# Fitting a minibinder to a Frankia excisionase-family protein

The target was a DNA-binding protein of the excisionase family from an unclassified Frankia, and the sequence used may be just one domain of it.

Target sequence: MAIPRLADAGPPPVLHSPEGGARQLGISRAQMFKLLATGEVASVKIGRLRRIPHGSLVAYVERLQTEQGAA

The site combined a helical surface, including target F33, L36 and A37, with a basic stretch of strand and loop carrying K45, R48, R50 and R51. Target R29 and E19 added charges on the helical side. The binder was a helical miniprotein of 94 residues.

Starting design: SEFDRLEKIIKRMKKRASPEIRPLLNLLLLALPLADDDVFGARMSFEEMKSEIYKLYRKKKSKMSEEERKEVEEIMKRVFSYLERLISEKEAAQ

The two are predicted to dock like this:
């Protein structure tokens, strides 16, 4: 029986749902929708489904760190 | 299909829209595929997105012309009715 670890859910998905992306950033779904609507987090479509490449989440965090001087 | 027609209408509105209402139209485009998503929580995501769209509409409606306001209200109603129908159909099928 495989028991998922609480602190480590394995490798991240290549593409996230908007809800999954929000969990990755530690923000609400509403906030994620705002970031998508403004283009601050880039996304792609598979058919009609909106998906967020994992790299878009990383890039967004890196941009915030740079702009706020956290690095 | 109704999805394609609604998407085309919103995209056309975006091209001529003031910067003030463009984010609201972007939220409507983001909402359209919610009923097609097989992930649990389509109802919850729809209700949250609807709430955000109404909040933004209320903030911006005083800055819209009467014609813009009518168009935005009409497309909001059409998108929400479309999503409500499809999500309700999926819930009934469970």

Binder helix 1 began against target R48 and K45, helix 2 ran across the nonpolar surface to the basic stretch, and helix 3 faced target R29, F33 and K34. Every structure and binding effect here was predicted by computation, and none was measured. Each variant was built on the running best and compared with it.

## Helix 2 and the basic stretch

The predicted outcome of P33F was a loss of binding. The binder's proline had packed against target R48, but with phenylalanine the model could not place the binder reliably. A bulky ring may be a poor fit among these charged side chains. The starting design remained the running best.

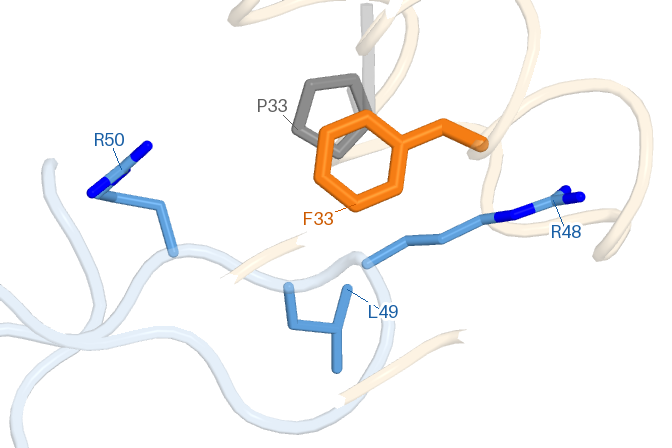
P33F laid onto the earlier pose near target R48, L49 and R50, with the old side chain gray, the new one orange and target residues blue, as in all the close-ups. The close-ups each come from a single predicted structure, whose polar contacts are dashed; the description keeps to bonds found in a majority of the models.

Once P33E was introduced, the modelled interaction strengthened. In place of proline's contact with target R48, the glutamate lay against target K45 and formed salt bridges with K45 and R50. Its negative charge probably suited this basic patch. Elsewhere, binder L34 reached target P18 and binder F40 reached P18 and E19, while binder N26 let go of target A37. This variant became the running best.

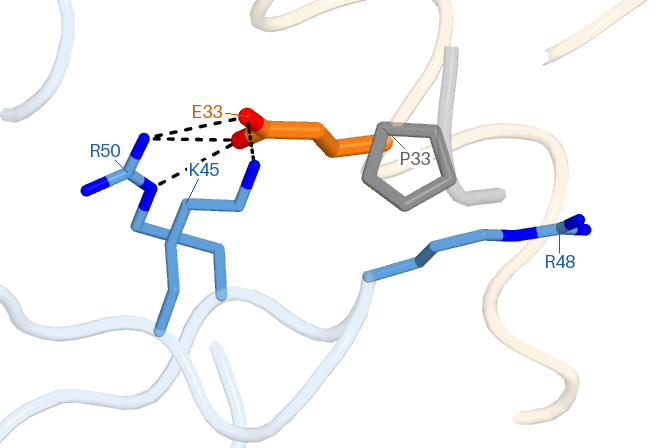
P33E beside target K45, R48 and R50.

With D37S present, the binder's predicted hold loosened. The aspartate, a turn further along helix 2, had formed a salt bridge with target R51, and the serine variant had no dependable pose. Serine is small and neutral, so the missing charge pair is a likely cause. D37 stayed.

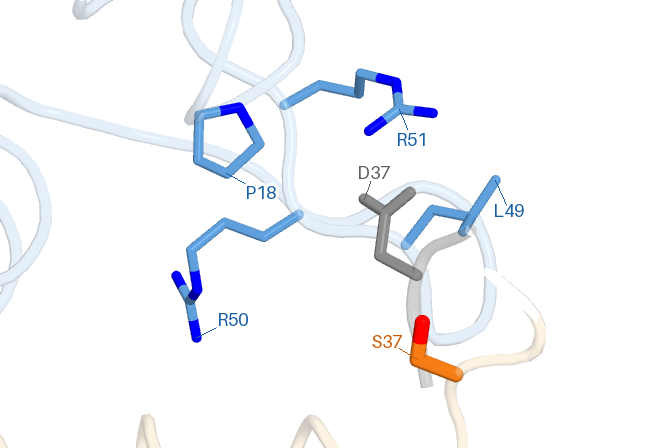
D37S near target P18, L49, R50 and R51.

Next came E33N, which diminished computed binding. Glutamate's salt bridges to target K45 and R50 gave way to an uncertain placement of the whole binder. Asparagine is polar but shorter and uncharged, suggesting that polarity alone could not do glutamate's job. E33 was kept.

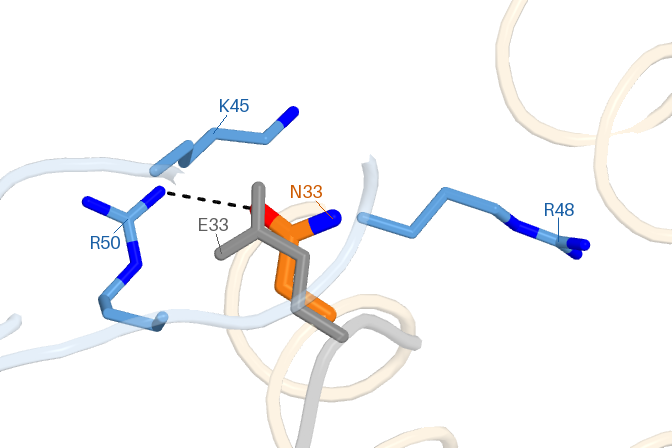
E33N near target K45, R48 and R50.

## Around the target's F33 and P18

M49L was evaluated, and the prediction was favorable. This helix 3 position packed on target F33 both before and after. Leucine is branched and less flexible than methionine and may sit more firmly against the ring, though the contacts do not establish that. Binder N26 regained its hydrogen bond to the backbone of target A37, and binder D36 packed on target R48. Meanwhile binder L30 lost target A37, and binder L34 lost target P18 and F33. M49L joined the running best.

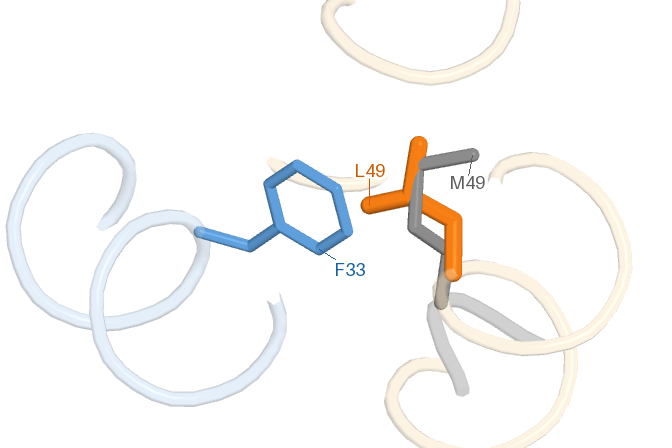
M49L beside target F33.

For V39F, predicted binding worsened. The valine in helix 3 had rested on target S17, whereas phenylalanine reached target P18, E19 and R29 and made a backbone hydrogen bond to R29. But the pose shifted, pulling binder N26 off target A37 and binder L30 off target R50. The ring seems to have won local contacts at the expense of the wider fit, and valine stayed.

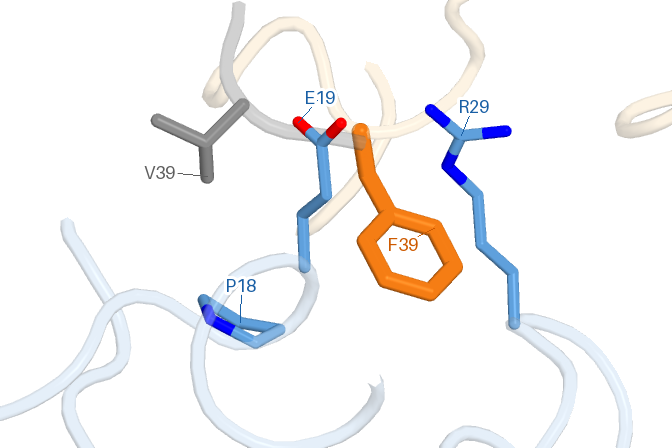
V39F near target P18, E19 and R29, with the old binder laid onto the new pose.

The computed outcome of D37Y was a loss of binding. Aspartate had packed on target L49 and paired with R51, while tyrosine lay against target P18 and F33 instead. In helix 1, binder D4 and E7 also lost their salt bridges to target R48 and K45. As with serine, removing the acid appeared costly, and the aromatic packing did not make up for it. D37 was retained.

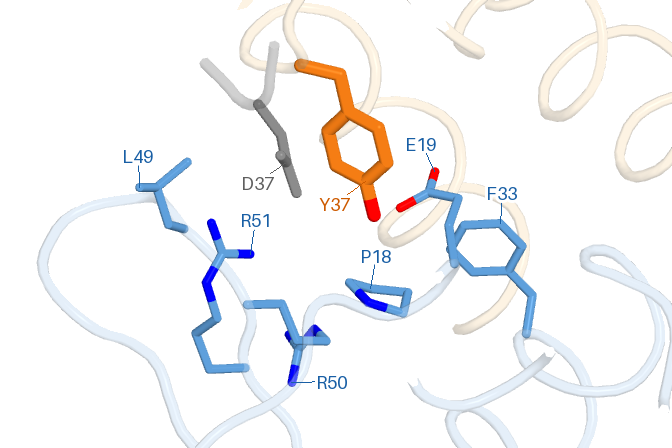
D37Y among target P18, E19, F33, L49, R50 and R51.

## Where helices 1 and 2 meet the target

Once F3A and L30E were introduced together, the predicted interaction weakened sharply. Binder F3 had packed on target R48, and binder L30 on target F33, L36 and R50. The variant had no reliable pose. Removing a ring and pushing a charge against nonpolar residues could each do harm, and this pair could not separate the two. Neither mutation was kept.

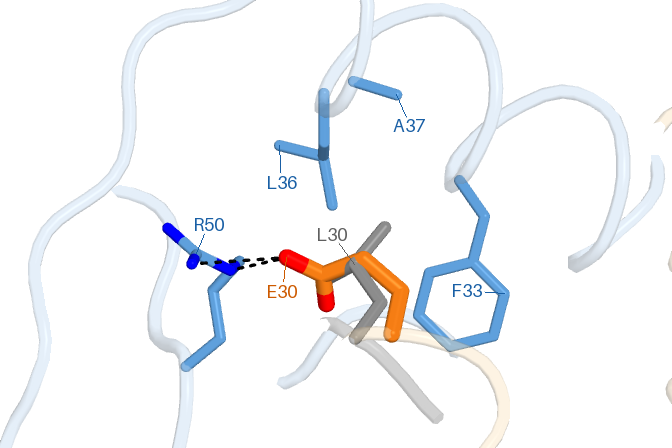
L30E near target F33, L36, A37 and R50.

With E33F in place, the modelled hold loosened greatly. Glutamate had bridged to target K45 and R50 and packed along R50. Phenylalanine, as on its earlier try here, left the binder without a convincing placement. The larger drop probably reflected having those salt bridges to lose. E33 remained.

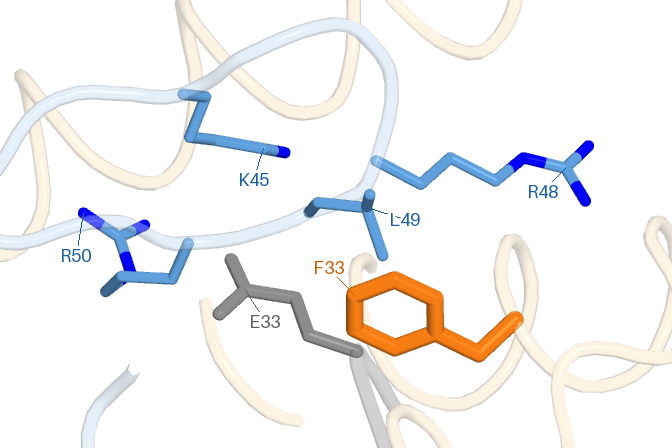
E33F laid onto the earlier pose near target K45, R48, L49 and R50.

F3Q was examined next, and it greatly diminished predicted binding. The phenylalanine in helix 1 had packed on target R48, which glutamine only grazed. Binder E7 also lost its salt bridge to target K45, although binder E52 gained one to target K34. An aromatic face can support arginine's flat, charged end, which may explain why both variants lacking this ring fared badly. F3 stayed.

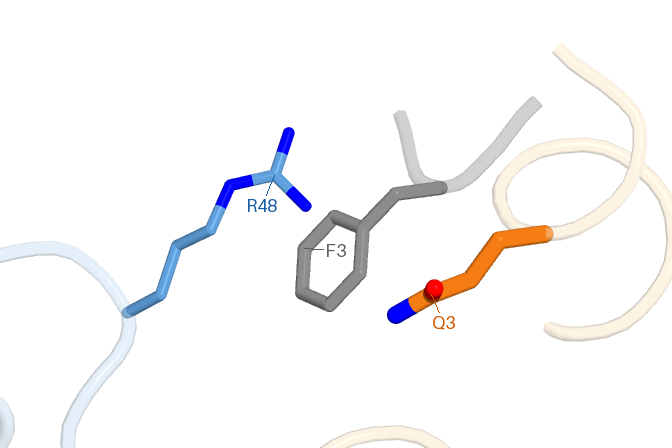
F3Q beside target R48.

D37M was evaluated, and the computed verdict was strongly unfavorable. Aspartate's contacts with target L49 and R51 gave way to a pose too uncertain to read. Methionine offers nonpolar packing but no charge, so this again pointed to the value of an acid facing target R51. The running best was unchanged.

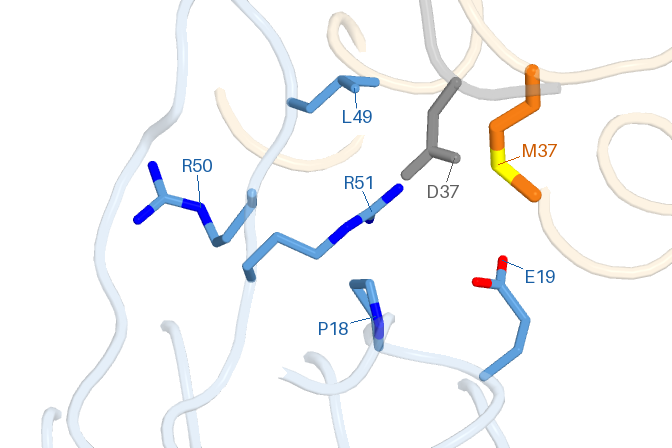
D37M near target P18, E19, L49, R50 and R51.

## The flanks of the helical surface

With E48D, predicted binding held about level. The glutamate in helix 3 had both packed on target R29 and formed a salt bridge with it. The shorter aspartate kept only the bridge, while binder M44 settled against target R29 and binder S45 against target F33. Either acid seemed adequate here, and the running best kept E48.

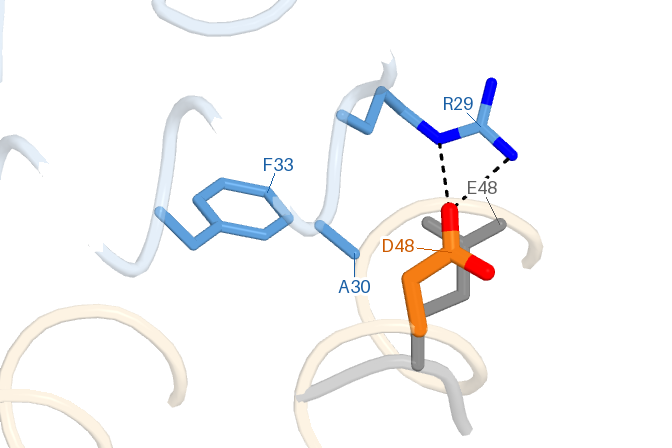
E48D near target R29, A30 and F33.

The predicted outcome of P23I together with D37M was a loss of binding. Binder P23 in helix 2 had packed on target A37 and T38, and isoleucine kept only T38. Methionine made no lasting contact to replace aspartate's with target L49 and R51. The drop was milder than for D37M alone, so P23I may have softened it, but P23I was never tried by itself. Both were set aside.

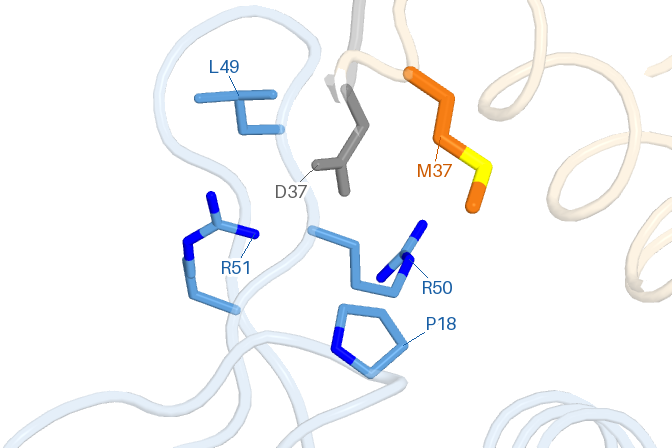
D37M, from the variant also carrying P23I, near target P18, L49, R50 and R51.

Once M44K was introduced, the modelled interaction strengthened greatly. Methionine in helix 3 had hardly reached target R29. Lysine packed against it, despite bringing two positive charges close together, and that local contact does not readily explain so large a gain. Wider changes may have contributed: binder S1 hydrogen-bonded to target R48 and binder L34 returned to target P18 and F33, though binder D36 stopped packing on R48. M44K entered the running best.

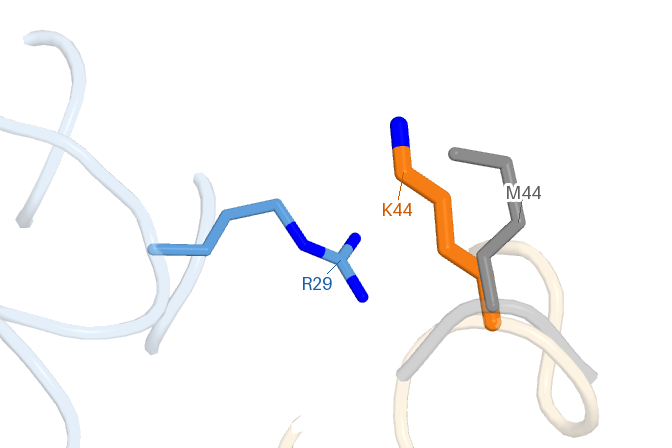
M44K beside target R29.

With K11E and F40M both present, the predicted hold tightened. Binder K11 in helix 1 had sat near the like charge of target K45, and binder F40 in helix 3 had packed on target E19 and R29. Neither replacement kept a steady target contact, while binder P23 gained packing on target T38. Relief of repulsion is plausible, as is a benefit from removing the ring, but neither mutation was isolated. Both were carried forward.

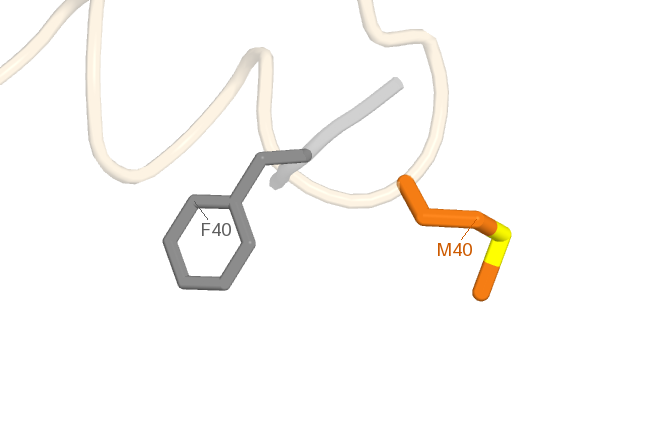
F40M, with the old binder laid onto the new pose and no target residue close enough to be drawn.

Then came N26I, which sharply diminished computed binding. Asparagine in helix 2 had packed on target A37 and hydrogen-bonded to its backbone, whereas the isoleucine variant could not be placed with confidence. Isoleucine's side chain cannot make that bond, and its branching may also crowd the spot. N26 was kept.

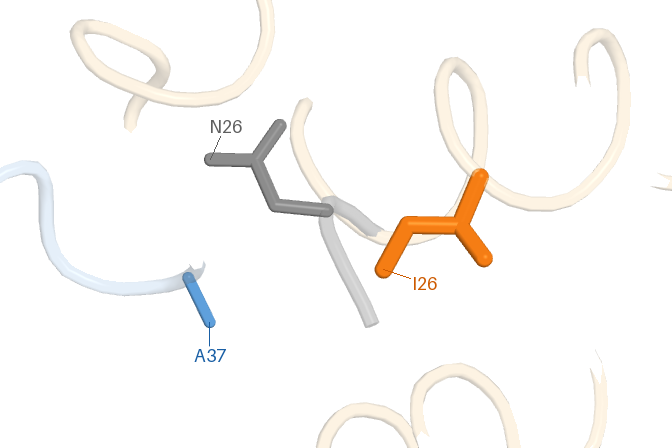
N26I laid onto the earlier pose beside target A37.

For S45A, predicted binding worsened greatly. The serine in helix 3 had hydrogen-bonded to target R29, with which alanine had only a glancing contact. The pose shifted: binder D37 left target L49 and formed a salt bridge with R29, and binder P23 came off target A37 and T38. The small hydroxyl may have helped fix the binder's position. S45 stayed.

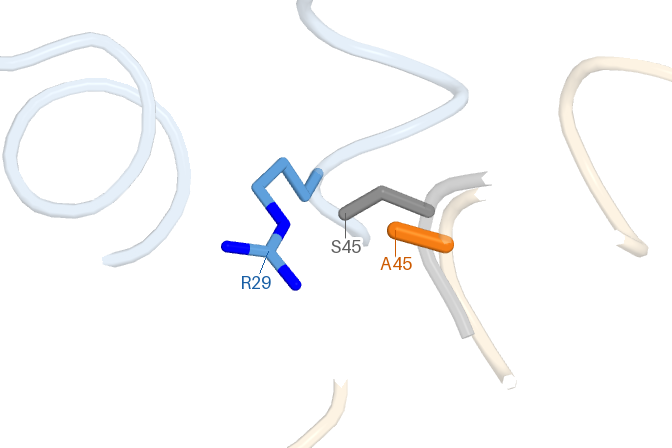
S45A beside target R29, with the old binder laid onto the new pose.

## What this target wants

The overall best design carried K11E, P33E, F40M, M44K and M49L. It was predicted to bind far better than the starting design, with a confidently modelled interface.

Final design: SEFDRLEKIIERMKKRASPEIRPLLNLLLLALELADDDVMGARKSFEELKSEIYKLYRKKKSKMSEEERKEVEEIMKRVFSYLERLISEKEAAQ

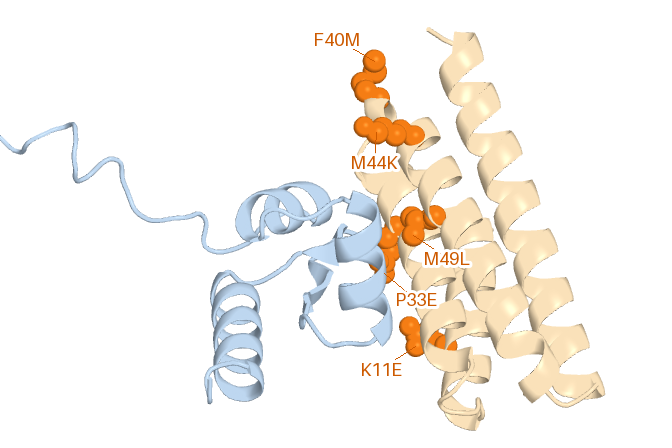
The whole final complex, with the target pale blue, the binder pale orange and the side chains that differ from the start shown as orange spheres.

The predictions favored acids facing the basic stretch, most clearly binder E33 for target K45 and R50, and binder D37 for target R51. Binder D4, E7 and D36 added salt bridges, though they were never varied, and the aromatic ring of binder F3 was preferred against target R48. Around target F33, the favored design used leucines at binder positions 27, 30, 34 and 49, with leucine directly preferred over methionine at 49.

On the flanks, the predictions favored small hydrogen-bonding side chains: binder N26 for the backbone of target A37, and binder S45 for target R29. That arginine also accepted either acid at binder position 48 and, less intuitively, was better served by lysine than methionine at 44. E11 and M40 were supported only as a pair.

The predictions argued against neutral replacements for the acids at binder positions 33 and 37, bulky rings at 33, 37 or 39, losing the ring at 3, and nonpolar substitutes at 26 or 45.